# Substitutions in a minibinder against a HicB antitoxin

The target is a toxin-antitoxin system HicB family antitoxin from the Terrabacteria group.

Target sequence: MPKTLEQYLALPYRLEITPSEHGGFVVRYPELLGCVTQVERMEDAIPMAREILTGWLEIALEDGMDIPVPRSIDSYSGKFIIRMPKSLHRDLAERAEVEGMSLNHYAVSVLAATTPRHTGA

Starting minibinder: QHYLVFVAGRDGGPPSPRPGKDFPRERLSPADREALERFEAALPSMSRREAFRAARRILEEHPELRSDELR

Structure prediction before any mutation:
Amino acid sequence: MPKTLEQYLALPYRLEITPSEHGGFVVRYPELLGCVTQVERMEDAIPMAREILTGWLEIALEDGMDIPVPRSIDSYSGKFIIRMPKSLHRDLAERAEVEGMSLNHYAVSVLAATTPRHTGA
Amino acid sequence: QHYLVFVAGRDGGPPSPRPGKDFPRERLSPADREALERFEAALPSMSRREAFRAARRILEEHPELRSDELR
């Protein structure tokens, strides 16, 4: 079921505001290719961000584009591939065997232990 | 940090795509520069919708025009 413009506008697209080298600010939505503008004053940044987001989404919907959805916990599959040196792969496998775990289970436990938990709002 | 941006009109009308103040034209290949120049020449005759579509197409066909890739 395709989302409407209003449904897309409600999604938490990341807004990035960066000072320009020559004064003013660049306002962009990095998840949406080409959804970028410039403003002279900070107080103009939010209204202009809304304008470019709305315009970008309107035209993307008219064109039937695949519109990127911002990342949320529900958008993560829980799977990814790590490419690593062979020696690290061997060391992880050996440590997992000592612990009585699969390689995957051991790797997850190490990542969980060293990854700070985000406590978002 | 340098973007092909959607800049509001002088009277606060809808944004239209164009290079921002910091866009580093001198670092573009001749092909990318020609594509940008052709896009800019056509821009005054485009509707807002046409301009958004053309900007998307030029960024797809000429990825070097994406500002975060011009370093």
């Amino acid at each position: 079921m395709p989302k409407t413009l209003e449904q897309y506008l409600a999604l938490p697209y990341r807004l990035e505001i960066t000072p320009s080298e020559h004064g003013g600010f660049v306002v962009r939505y990095p998840e949406l290719l080409g959804c970028v503008t410039q403003v002279e004053r900070m107080e103009d940044a939010i209204p202009m961000a809304r304008e470019i987001l709305t315009g970008w989404l309107e035209i993307a919907l008219e064109d039937g584009m695949d519109i990127p959805v911002p990342r949320s916990i529900d958008s993560y599959s829980g799977k990814f591939i790590i490419r690593m040196p062979k020696s690290l792969h061997r060391d992880l496998a050996e440590r997992a065997e000592v612990e009585g775990m699969s390689l995957n289970h051991y790797a997850v436990s190490v990542l969980a232990a060293t990854t700070p938990r985000h406590t978002g709002a | 940090q340098h973007y092909l941006v959607f800049v509001a009109g002088r009277d606060g009308g809808p944004p239209s795509p164009r290079p921002g103040k910091d866009f580093p034209r001198e670092r573009l290949s001749p092909a990318d520069r020609e594509a940008l120049e052709r896009f800019e020449a056509a821009l005054p005759s485009m509707s807002r919708r046409e301009a958004f579509r053309a900007a998307r197409r030029i960024l797809e066909e000429h990825p070097e025009l994406r500002s975060d890739e011009l370093r």

Every structure and effect on binding described here comes from computation, not experiment.

## R to L at position 49, F to I at 52, R to I at 53, R to Y at 66

Problem: What if the binder trades three arginines and a phenylalanine, mostly in helix 2, for uncharged residues?

Solution: The variant ranks lower, and the starting design remains the running best. Neither docks convincingly, so contacts cannot explain the difference.

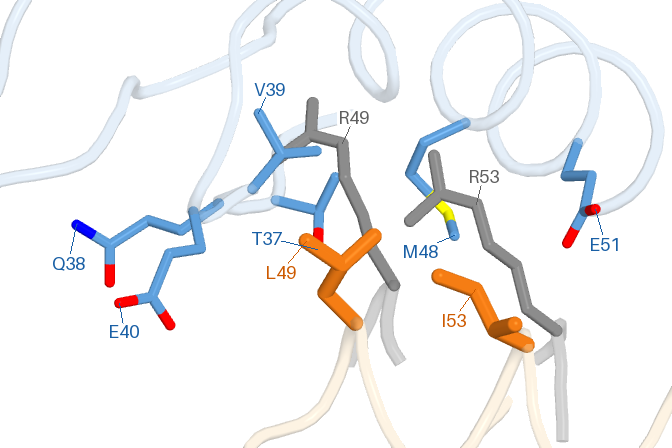
Binder positions 49 (R to L) and 53 (R to I) are overlaid on the new pose near target T37, Q38 and M48, with old side chains gray, new ones orange and target residues blue. Throughout, dashed lines are the polar contacts of just the one model drawn; the description keeps to bonds found in a majority of the models.

## A to P at position 8

Problem: How does proline fare in the binder's first strand?

Solution: It ranks higher and becomes the running best. A credible pose appears, with binder P8 against target M48. The ring may both stiffen the backbone and offer methionine a nonpolar surface.

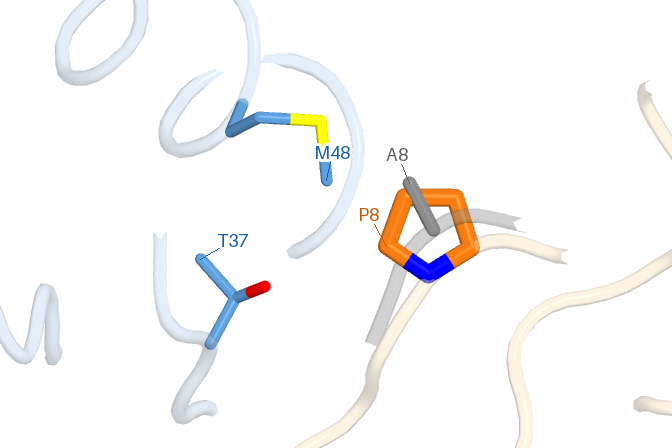
A to P at position 8 is shown with target T37 and M48.

## F to V at position 52, L to Q at 70

Problem: Do a smaller helix residue and a polar tail residue suit the binder?

Solution: This variant is less likely to bind, by the model, and is dropped. Its pose is unreliable. Binder F52 had lain against target G55, W56 and I59, while L70 had no lasting contact, so the lost ring is the likelier cause.

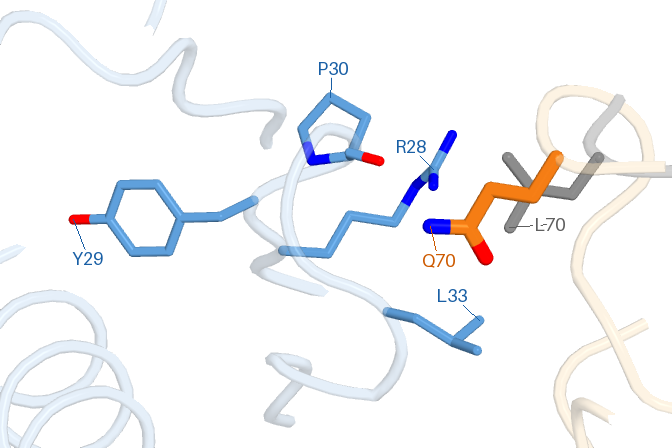
L to Q at position 70 is laid onto the earlier pose near target R28, P30 and L33.

## Q to S at position 1, H to M at 2, F to W at 6, E to L at 60

Problem: What follows from changing the binder's N-terminus, first strand and second helix together?

Solution: The variant is expected to be a stronger binder, and all four substitutions enter the running best. Binder W6 keeps phenylalanine's backbone hydrogen bonds to target V36 and T37. It adds one to the target's G34 backbone, plausibly through its indole NH, and nestles against target I52, G55, W56 and I59.

Binder M2 reaches target V26, L60 meets target L33 as glutamate did, and S1 makes no stable contact. The pose moves, bringing binder R49 into a salt bridge with target D63. Tryptophan gains most visibly, but no substitution is tested alone.

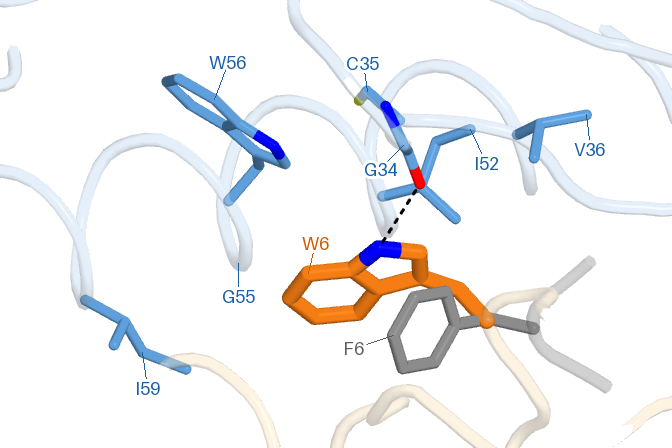
F to W at position 6 is shown with target G34, V36, I52, W56 and I59.

## M to L at position 46

Problem: Does exchanging one nonpolar residue for another in a binder loop matter?

Solution: The variant ranks lower and is set aside. Neither residue holds onto the target, yet the binder shifts and its W6 loses target G55, W56 and I59. The effect appears indirect.

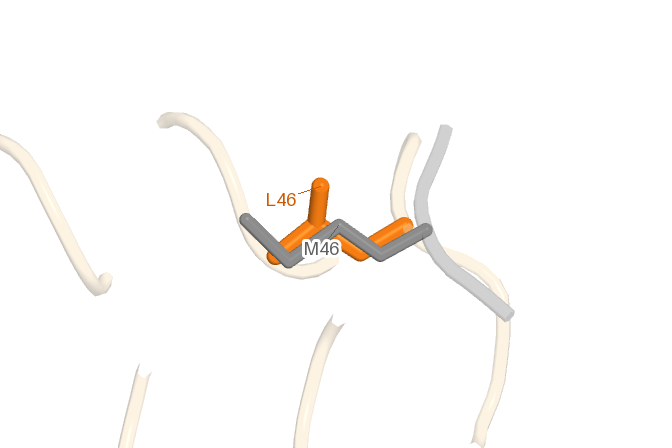
M to L at position 46 is shown with no target residue close by.

## W to P at position 6, P to L at 15, R to A at 49, F to V at 52

Problem: What happens when both binder strands and helix 2 change at once?

Solution: It ranks far lower and is discarded. With no dependable pose, it forfeits binder W6's contacts, P15's contact with target E51, R49's salt bridge and F52's packing. Proline also lacks the backbone NH used in strand pairing. Any of these could contribute.

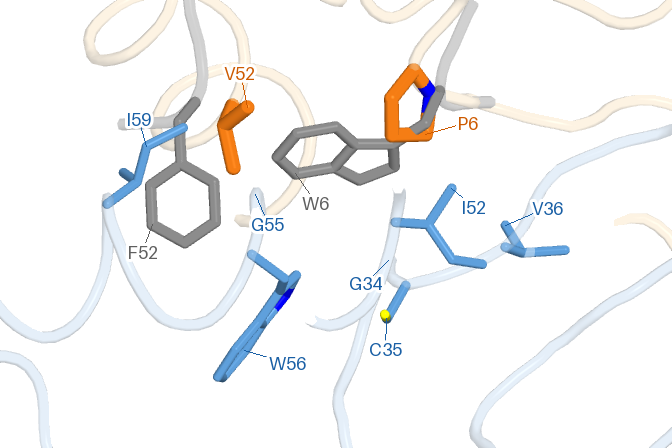
W to P at position 6 and F to V at 52 are shown with target V36, I52, W56 and I59.

## S to L at position 67

Problem: How does a greasier residue fare in the binder's last loop?

Solution: The model finds it much less likely to bind, so serine stays. Binder S67 only grazes target V36, yet leucine leaves the docking uncertain. So light a contact does not explain the drop.

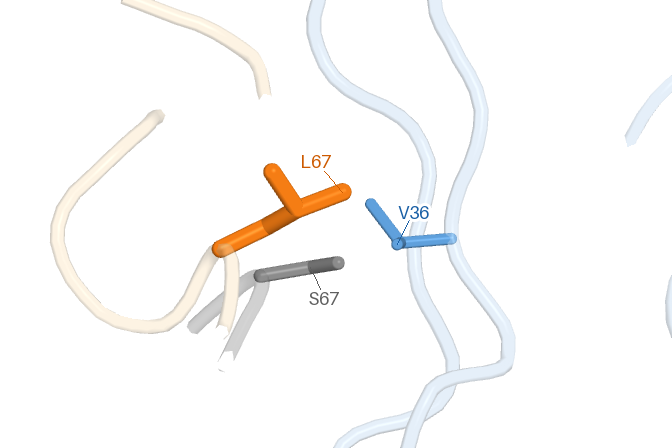
S to L at position 67 is laid onto the earlier pose beside target V36.

## L to Q at position 60

Problem: What does an amide do at this site in the binder's second helix?

Solution: The variant is expected to be a much weaker binder and is dropped. Binder L60 rests on target L33, and glutamine yields no clear pose. Nonpolar packing probably matters, though polarity cannot be the whole story, since glutamate docked here earlier.

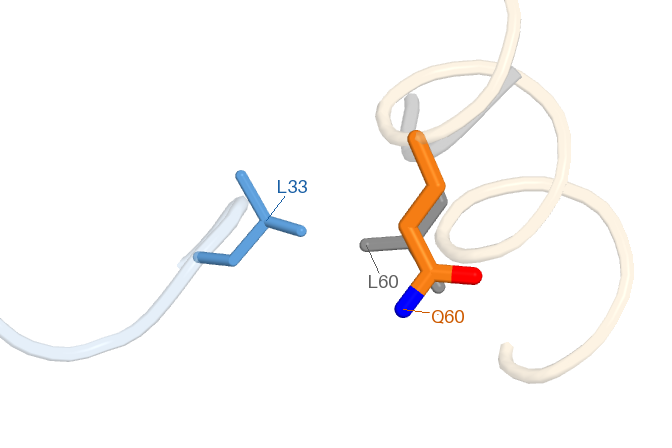
L to Q at position 60 is shown with target L33.

## L to I at position 59, L to S at 60

Problem: Can neighboring helix leucines in the binder become isoleucine and serine?

Solution: The pair ranks far lower, and both leucines stay. Each had touched target L33, and now the pose is in doubt. Serine may be too short, and isoleucine's early branch may fit less well.

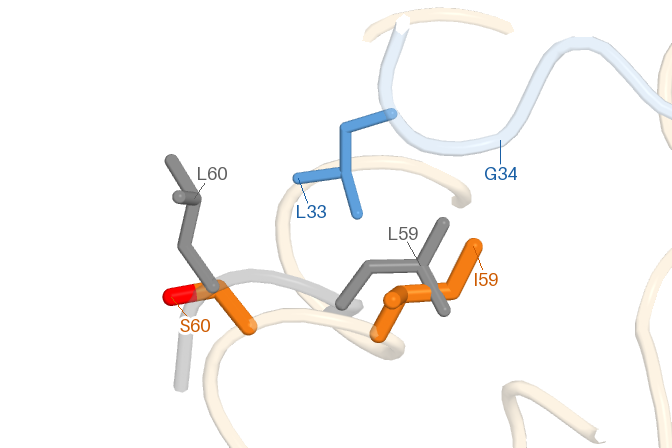
L to I at position 59 and L to S at 60 are shown with target L33 and G34.

## P to A at position 8, F to Q at 52

Problem: What if the binder regains its strand alanine and takes a helix glutamine?

Solution: Binding is much less likely, by the model, and neither is kept. No convincing pose remains. Binder P8 had covered target M48, and F52 had covered target W56, I59, A60 and M65, so two nonpolar contacts go together.

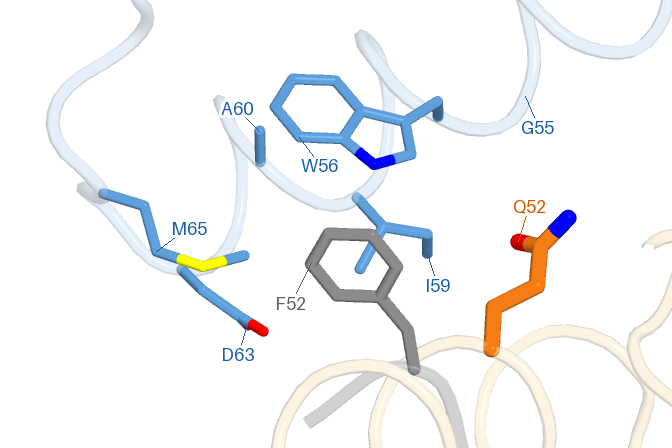
F to Q at position 52 is shown with target W56, I59, A60 and M65.

## R to Y at position 48

Problem: How does an aromatic ring compare with arginine in the binder's second helix?

Solution: Tyrosine ranks far lower, so arginine remains. Binder Y48 keeps target I59 and adds G55, but the pose shifts and binder W6 loses target G55, W56 and I59. The two rings may compete for one patch, and a new salt bridge from binder K21 to target E40 does not compensate.

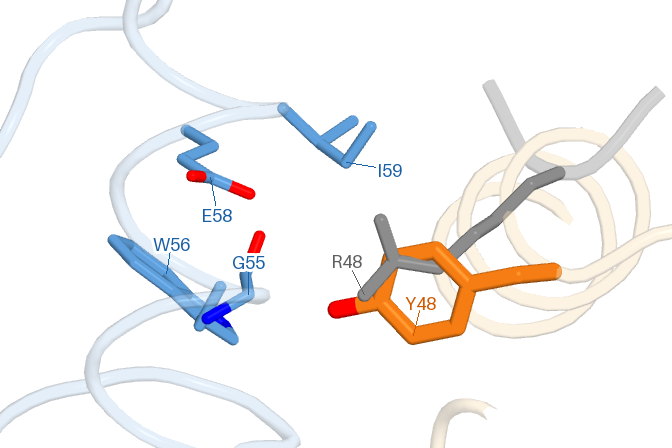
R to Y at position 48 is shown with target G55, W56, E58 and I59.

## L to W at position 60

Problem: What does a larger hydrophobic residue do at this binder helix site?

Solution: A much weaker binder is expected, and leucine is retained. The contact with target L33 gives way to an uncertain pose, suggesting that shape matters as well as hydrophobicity.

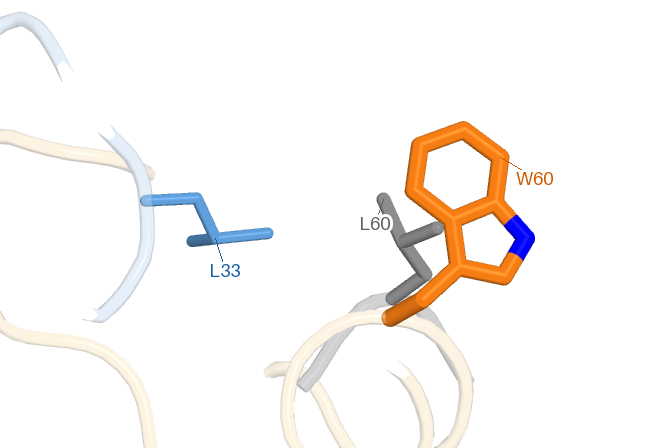
L to W at position 60 is shown with target L33.

## S to Q at position 1, W to F at 6, I to L at 58, L to E at 60

Problem: What if three starting binder residues return alongside a new helix leucine?

Solution: The variant ranks lower and is not kept. Binder F6 preserves the backbone bonds to target V36 and T37 but loses the G34 bond and the helix packing. Binder E60 leaves target L33, while positions 1 and 58 stay unengaged. This supports W6 and L60 without separating their effects.

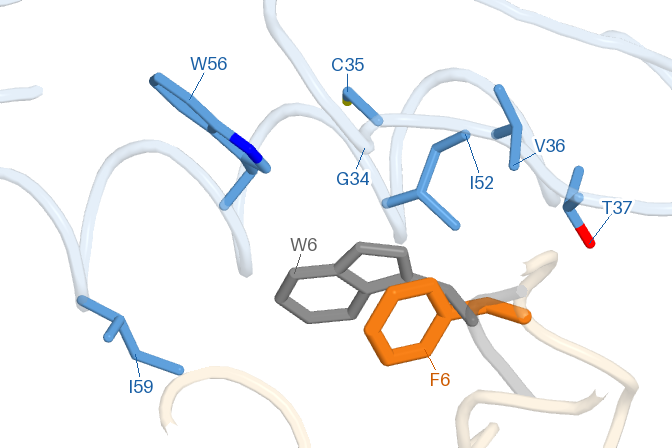
W to F at position 6 is shown with target G34, V36, T37, W56 and I59.

## L to F at position 59, E to D at 69

Problem: Do a bulkier helix residue and a shorter tail acid suit the binder?

Solution: The combination ranks far lower and is dropped, having no reliable pose. Binder L59 had leaned on target L33, whereas E69 only brushed target R28. Crowding by phenylalanine is plausible but unproven.

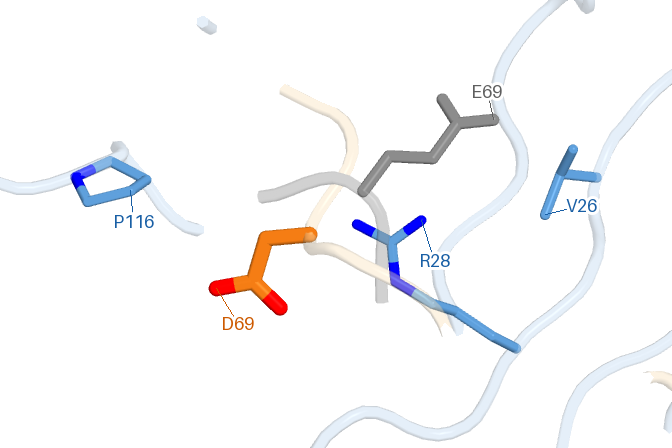
E to D at position 69 is laid onto the earlier pose near target V26 and R28.

## S to T at position 1, L to I at 70

Problem: What do conservative substitutions at the binder's two ends achieve?

Solution: The variant is less likely to bind, by the model, and the running best stands. Binder T1 stays unengaged, I70 skims target R28, and R49 gains a salt bridge to target E62. These contacts do not account for the decline.

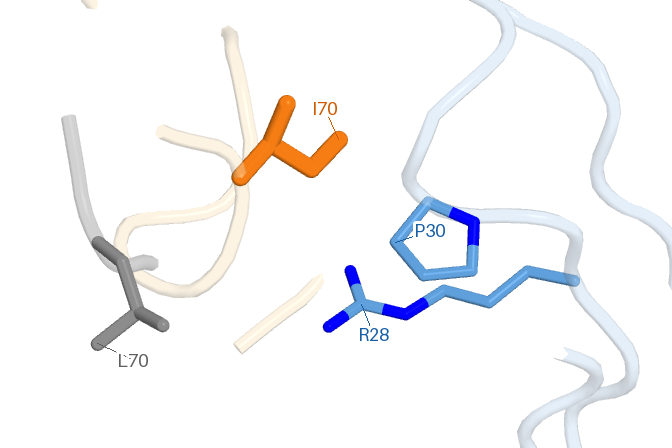
L to I at position 70 is overlaid on the new pose near target R28 and P30.

## R to S at position 49, F to Y at 52

Problem: How do two hydroxyl-bearing residues fare in the binder's second helix?

Solution: They rank far lower and are discarded, leaving no clear pose. Serine cannot reproduce binder R49's salt bridge to target D63, and tyrosine's hydroxyl may suit the nonpolar patch around target W56 and M65 poorly. Either could be responsible.

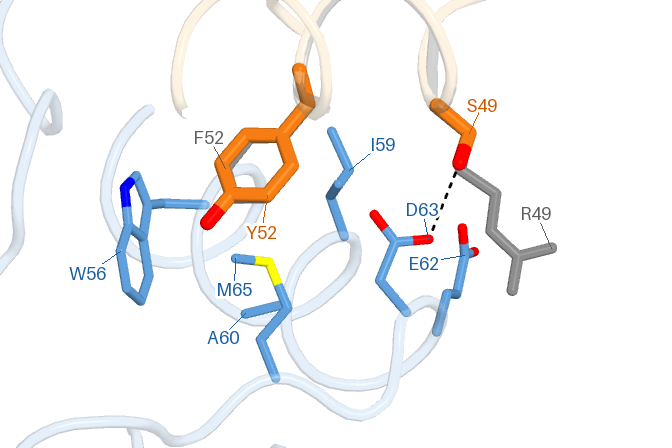
R to S at position 49 and F to Y at 52 are shown with target W56, E62, D63 and M65.

## L to I at position 4

Problem: Does moving a side-chain branch in the binder's first strand matter?

Solution: The variant is expected to be a stronger binder and becomes the running best. Both residues merely graze target V36, while binder S67 gains a hydrogen bond to target R28. Isoleucine's preference for strands may steady the binder.

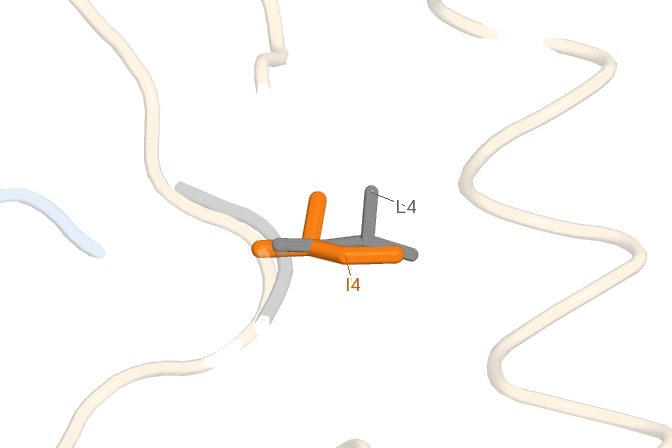
L to I at position 4 is shown with no target residue near enough to draw.

## Y to P at position 3, R to A at 57

Problem: What comes of a loop proline and a helix alanine in the binder?

Solution: The variant ranks higher, and both substitutions are kept. Neither position steadily touches the target, before or after. Binder V5 now meets target T37, and the S67 bond disappears. The contacts give no clear reason, though proline may preorganize the neighboring strand.

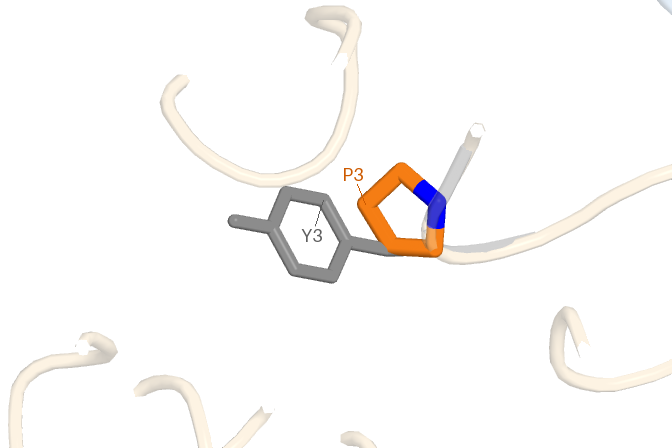
Y to P at position 3 and R to A at 57 are shown with no target residue close by.

## The final design

This last variant is the best overall, ranking far above the start with a confidently predicted interface.

Final sequence: SMPIVWVPGRDGGPPSPRPGKDFPRERLSPADREALERFEAALPSMSRREAFRAARAILLEHPELRSDELR

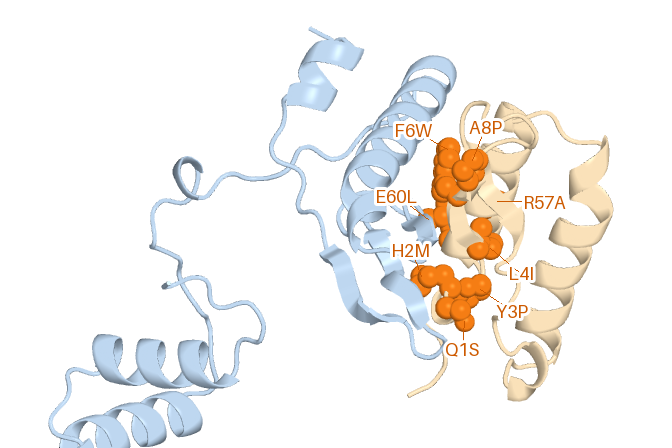
The final complex has the target in pale blue, the binder in pale orange and side chains that differ from the start as orange spheres.

## What this target wants

The predictions favor a binder strand that hydrogen-bonds to target V36 and T37. On it, tryptophan at position 6 reaches the target's G34 backbone and the helix face of I52, G55, W56 and I59, while proline at 8 covers target M48. Nearby, binder M2 rests on target V26 and V36, and P15 on target E51 and I52.

In the binder's second helix, the model favors phenylalanine at 52 against target W56, I59, A60 and M65, and leucines at 59 and 60 against target L33. Arginines serve the edge, with binder R48 on target I59, R49 pairing with target E62 and D63, and R53 with D63. Support for positions 49, 52 and 59 comes from contacts and combined substitutions only.

The predictions disfavor tyrosine at binder position 48, glutamine or tryptophan at 60, and leucine at 46 or 67. Above all, they favor keeping binder W6 seated on the target's helix, since both single substitutions that shift it away rank lower.